Researcher: The target is a DUF6922 domain-containing protein from Bacteria candidate phyla, with this sequence: MSSLKPFLRTKKIPARLQPVLWTADIRHLDLERDKTYILHQVLSSGRLEDWLWLFRVYQETEMKKIFVTFPYKNYDPARFHFVKNYLLGLKRKRLDPQNYVKNIPRNIE

The starting design is a 74-residue minibinder: QPLTFEEKLDKAFKEFILHAIKEGKTRKEALNELRQLMGGGKLVYPEARKQFNKTEAFAKKAYAANPAAKGLNQ

Structure prediction before any mutation:
């Protein structure tokens, strides 16, 4: 089953996303193959217009599934909180911030 | 009818504002935090500016109408 909305499976990634997707050449990215990377980079580092693009491209249920199933440690604390609880509506889902938030100090005690 | 993702994004921003009232944040504080979450700076692209303007208009009304927001609509 495709994670993409209809008509968007072959759509090119906007050039404005190159700085957000900085570890790859966007001309060589594939929306389905690279969806986990694209999702997390846009959610963790993107601007509002980038989030709007993301929501036009991917099915919401697929974004929730990827976010929960494949954590990515690149979020600021406030951004992770907003994305999890408000943007993706996962308030009741128990997710460990240590798997998402960059540079959380380990609690030794 | 299911909401489009744009409508769900709009709902997320509104819920953020309503929660900010409960936390005792001023309207300006809440909107500034939301702008920072979106990468800060100027909203250059029309889609982003339109969405933020909608959220700002919602916040003005919500803070004015909510008794719990007394003194926070600044």
């Amino acid at each position: 089953m495709s994670s993409l909305k209809p008509f968007l499976r072959t759509k090119k990634i906007p050039a404005r996303l190159q700085p957000v997707l900085w570890t790859a050449d966007i001309r060589h990215l594939d929306l389905e193959r690279d969806k986990t990377y694209i999702l997390h980079q846009v959610l963790s580092s993107g601007r509002l217009e980038d989030w709007l693009w993301l929501f036009r491209v991917y099915q919401e249920t697929e974004m929730k599934k990827i976010f929960v199933t494949f954590p990515y440690k690149n979020y600021d604390p406030a951004r992770f909180h907003f994305v999890k609880n408000y943007l993706l509506g996962l308030k009741r889902k128990r997710l460990d911030p240590q798997n998402y938030v960059k540079n959380i100090p380990r609690n030794i005690e | 009818q299911p909401l489009t993702f744009e409508e769900k994004l709009d709902k997320a921003f509104k819920e953020f504002i309503l929660h900010a009232i409960k936390e005792g944040k001023t309207r300006k504080e809440a909107l500034n935090e939301l702008r920072q979450l979106m990468g800060g700076g100027k909203l250059v692209y029309p889609e982003a500016r339109k969405q933020f303007n909608k959220t700002e208009a919602f916040a003005k009304k919500a803070y004015a109408a909510n008794p719990a927001a007394k003194g926070l609509n600044q």

What does the site look like?

Modeller: It is mostly helical, with a hydrophobic surface formed by target L48, W51, L52, F55, F82, Y86 and L87, and charges at R47, E49, E60, R79 and K91. The binder meets it with three helices and a loop. All the structures and outcomes here are computed predictions, untested by experiment.

Researcher: With the starting design as the template, what does E47M do?

Modeller: Predicted affinity increases. In binder helix 3, glutamate only grazes target E49 and L52, whereas methionine packs against L48 and E49 and adds a backbone hydrogen bond with E49. Replacing a negative charge near another with a nonpolar chain probably helps. This variant becomes the template.

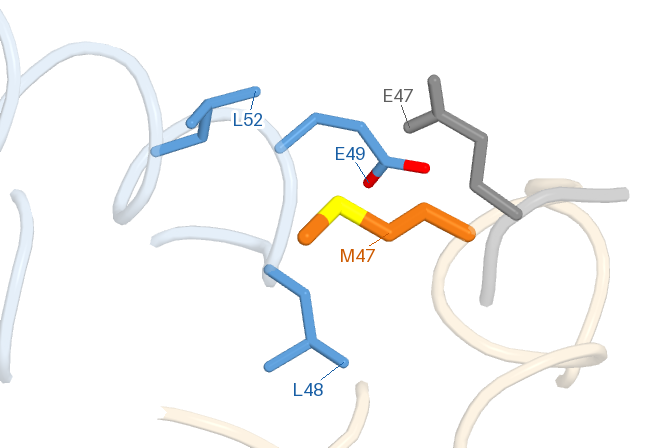
E47M, with the old side chain in gray, the new one in orange, and target L48, E49 and L52 in blue. In every panel, a dashed line is a polar contact in that particular model; the text goes by what most predictions agree on, which may be fewer bonds.

Researcher: And H19D, in helix 1?

Modeller: This is expected to be a much stronger binder. Histidine hardly reaches target H81 and Y86. Aspartate rests against Y86, hydrogen bonds to it and forms a salt bridge with target K91, which binder E15 gives up. A short carboxylate seems well placed to serve both partners. The template now includes D19.

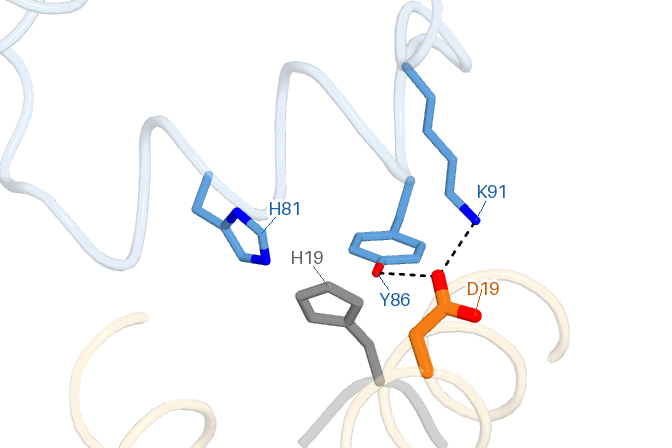
H19D beside target H81, Y86 and K91.

Researcher: What about G39Y?

Modeller: Predicted affinity is essentially unchanged. The loop glycine brushes target R79, while tyrosine lies against target R47. The added contact brings no evident benefit, so the template keeps glycine.

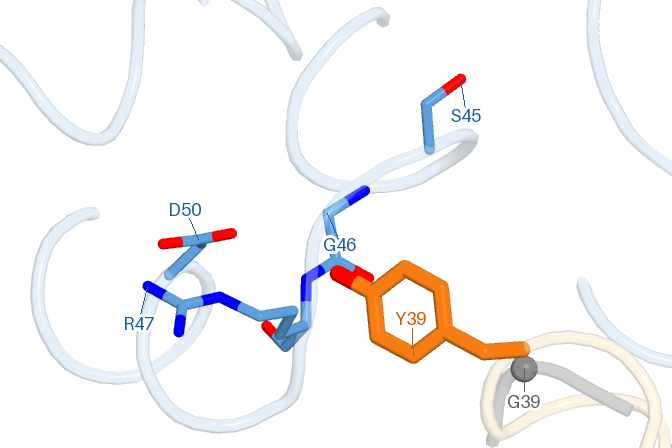
G39Y with target S45, G46, R47 and D50.

Researcher: How do M38L and Q51F fare together?

Modeller: The pair is expected to enhance affinity. In helix 2, methionine only skims target R79, while leucine packs against target L48. Position 51, in helix 3, touches L48 both before and after, and binder F13 gains contact with it. More nonpolar cover for L48 is a plausible reason, though neither substitution can be credited alone. Both enter the template.

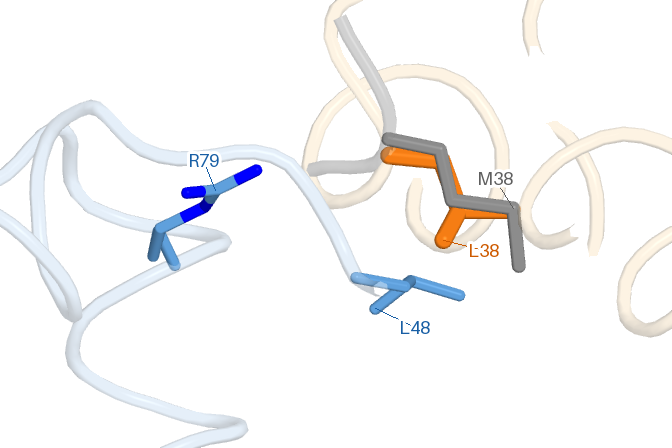
M38L near target L48 and R79.

Researcher: What happens with L38A?

Modeller: Predicted affinity decreases sharply. Alanine still touches target L48, and their backbones even form a hydrogen bond. But helix 1 contacts rearrange: among other changes, binder F5 loses target W51 and L87, and binder K8 loses its hydrogen bond to the L87 backbone. Leucine's bulk may help seat the whole binder, and it stays.

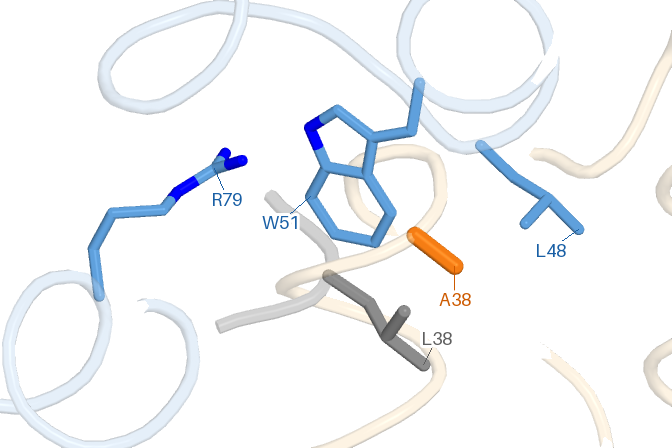
L38A with target L48, W51 and R79.

Researcher: And Q36V, also in helix 2?

Modeller: Expected affinity stays about level. Glutamine and valine both make only glancing contact with target A78, so the template is unchanged.

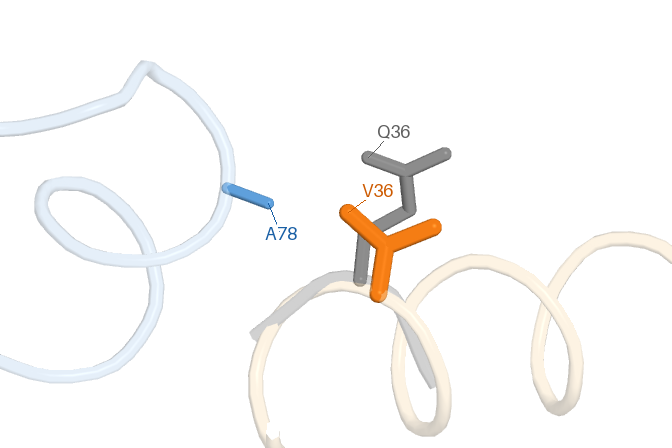
Q36V beside target A78.

Researcher: What about L9N with L38F?

Modeller: That variant is expected to be a weaker binder. In helix 1, L9 packs against target W51, whereas asparagine scarcely engages the surrounding hydrophobic residues. Binder F38 reaches target L48 and W51, but binder F5 and K8 lose target L87. A polar group in a greasy spot, an oversized ring, or both could be responsible. Neither is kept.

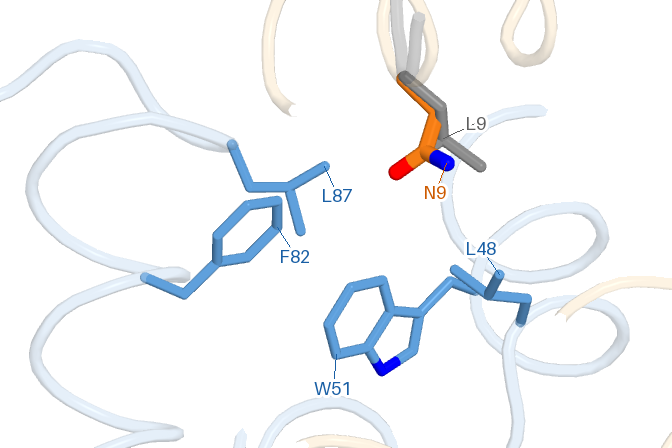
L9N among target L48, W51, F82 and L87.

Researcher: And A12F with P46K?

Modeller: They are expected to reduce affinity greatly. In helix 1, phenylalanine contacts target F82 and Y86 just as alanine does, yet binder L9, F13 and F16 lose target W51, L48 and H81, respectively. The ring may prop the helix away. In helix 3, lysine loses proline's faint contact with target E49, so it could contribute too. The template stands.

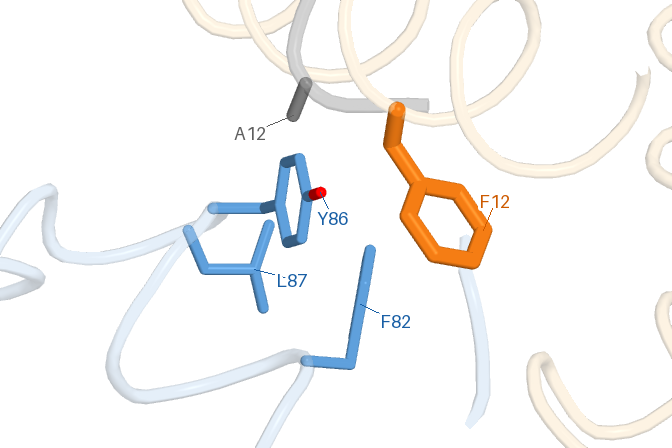
A12F facing target F82, Y86 and L87.

Researcher: What does L38K do?

Modeller: Predicted affinity decreases. Leucine's packing against target L48 gives way to a marginal contact with target R47, and binder M47 loses its backbone hydrogen bond. A positive charge probably suits neither the nonpolar patch nor the nearby arginine. Leucine remains.

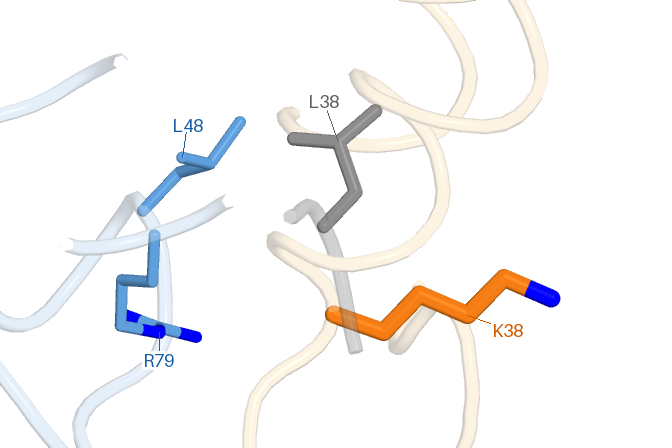
L38K near target L48 and R79.

Researcher: How about F5R and Y45S?

Modeller: A weaker binder is expected. In helix 1, F5 nestles among target W51, L52, F55 and L87. Arginine keeps only F55 of these and sits close to the like charge of target R56. In the loop, serine trades tyrosine's packing and hydrogen bond with target R47 for a hydrogen bond to target E49. Losing the hydrophobic cluster is a likely cost, but the two effects aren't separated. Neither substitution carries forward.

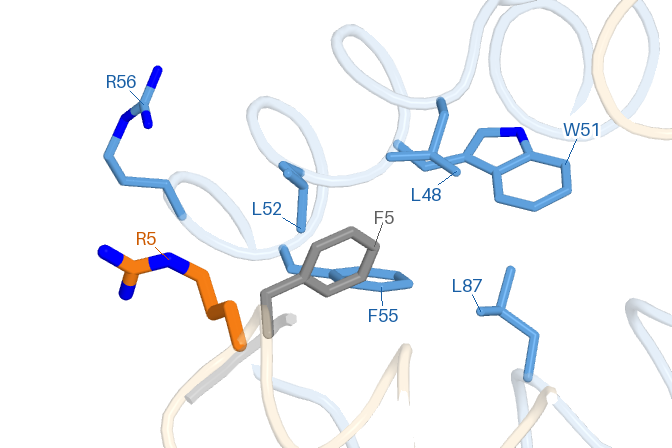
F5R with target L48, W51, L52, F55, R56 and L87.

Researcher: And Q36M?

Modeller: It makes no appreciable difference to predicted affinity. Like glutamine and valine, methionine just grazes target A78, suggesting that this position is peripheral. The template keeps Q36.

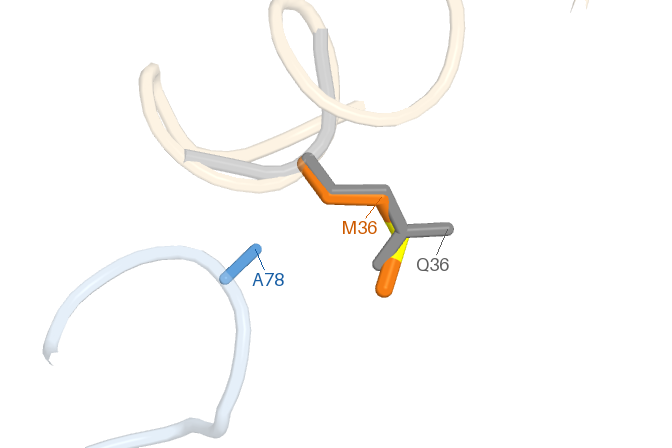
Q36M beside target A78.

Researcher: What does L38F do alone?

Modeller: It is expected to reduce affinity. Phenylalanine contacts target L48 as leucine does, but binder F13 loses L48, and binder L37 shifts from target A78 to R79. The ring may crowd its neighbours, and it isn't kept. This also means the earlier paired result can't be pinned on L9N.

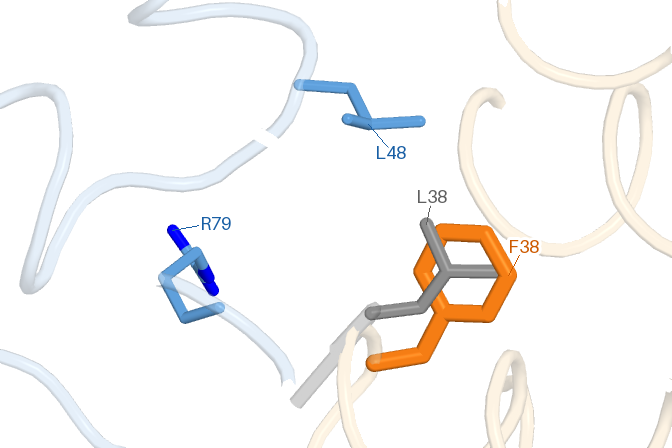
L38F near target L48 and R79.

Researcher: What about Y45D?

Modeller: Modelled affinity holds roughly steady. Tyrosine's packing and hydrogen bond with target R47 become a salt bridge. That may be offset by aspartate's closeness to the like charge of target E49, and by binder M47 losing its backbone hydrogen bond. Y45 stays in the template.

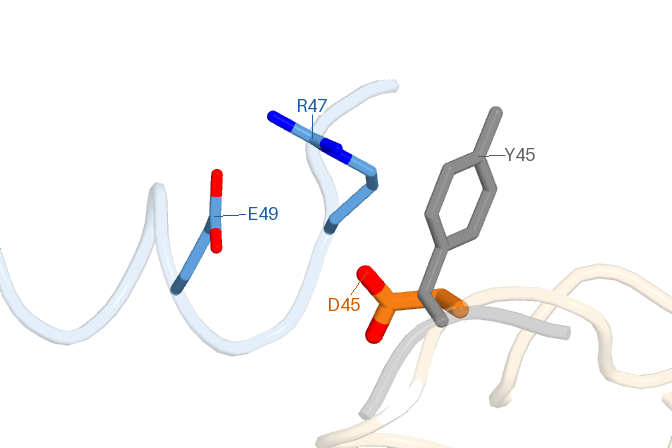
Y45D with target R47 and E49.

Researcher: And L9I with P46L?

Modeller: Predicted affinity decreases for this pair. Isoleucine packs against target L48 instead of W51, and leucine at 46 lacks even proline's light touch on target E49. Binder F5 and K8 also lose target L87, and binder F13 loses L48. Different branching at 9 or the loss of proline's rigidity might alter the fit. Neither is adopted.

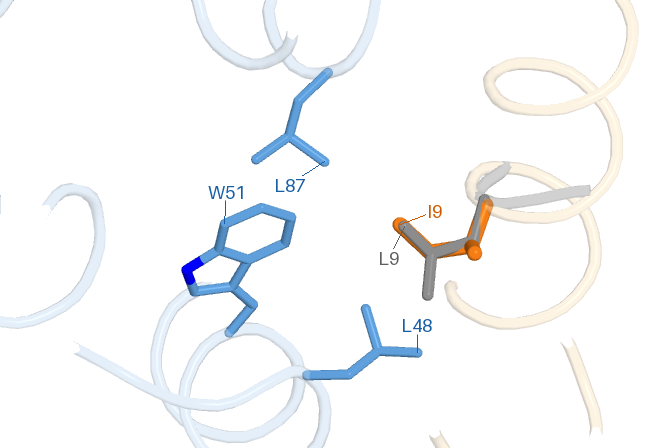
L9I among target L48, W51 and L87.

Researcher: What happens with F13D?

Modeller: The variant is expected to bind more weakly. From helix 1, phenylalanine spans target L48 and F82, while aspartate finds no lasting partner, and binder F5, K8 and L9 lose contacts too. A short, charged chain presumably cannot cover this nonpolar surface. F13 is retained.

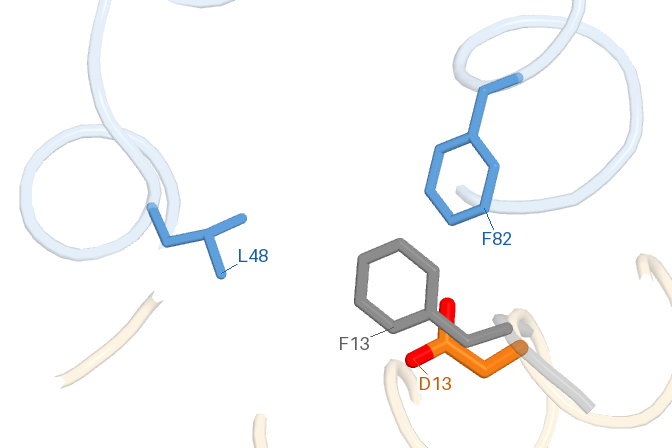
F13D facing target L48 and F82.

Researcher: And M47V?

Modeller: This substitution is expected to reduce affinity. Valine keeps methionine's contact with target L48 but loses both the packing and the backbone hydrogen bond with E49. It may be too short, and its branching is less suited to a helix. The template keeps M47.

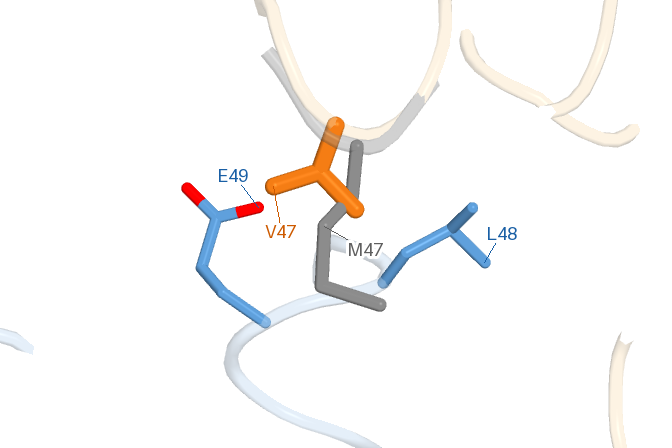
M47V beside target L48 and E49.

Researcher: Which variant ranks highest overall?

Modeller: The one carrying E47M, H19D, M38L and Q51F. It is expected to be a much stronger binder than the starting design, and its interface is modelled with confidence.

Its sequence is: QPLTFEEKLDKAFKEFILDAIKEGKTRKEALNELRQLLGGGKLVYPMARKFFNKTEAFAKKAYAANPAAKGLNQ

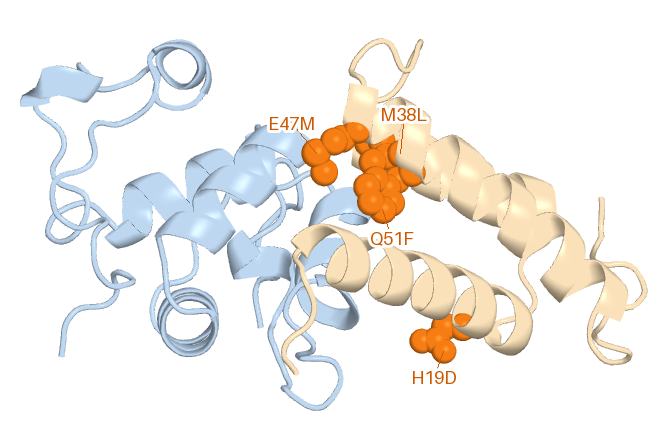
The whole final complex, with the target in pale blue, the binder in pale orange and side chains that differ from the start as orange spheres.

Researcher: So what does this target want from a binder?

Modeller: The predictions favor closely fitted hydrophobic cover. Binder helix 1 supplies much of it: aromatic F5 on the patch around target F55, L9 against target W51, and aromatic F13 and F16 with small A12 around target F82. Binder L37 also packs there. Target L48 is enclosed by binder F13, L38, M47 and F51, with a medium-sized aliphatic chain preferred at 38 and a long, flexible nonpolar one at 47.

Polar partners complete the modelled interface: binder D19 with target Y86 and K91, and binder K8 with target E60 and the L87 backbone. Binder positions 36 and 39 tolerate the substitutions tried, and 45 accepts tyrosine or aspartate beside target R47.

The predictions argue against shrinking, enlarging or charging binder L38, putting aspartate at 13, or using glutamate or valine at 47. Bulk at 12, positive charge at 5, and replacing L9 or P46 also look unfavorable, though that evidence comes only from paired substitutions.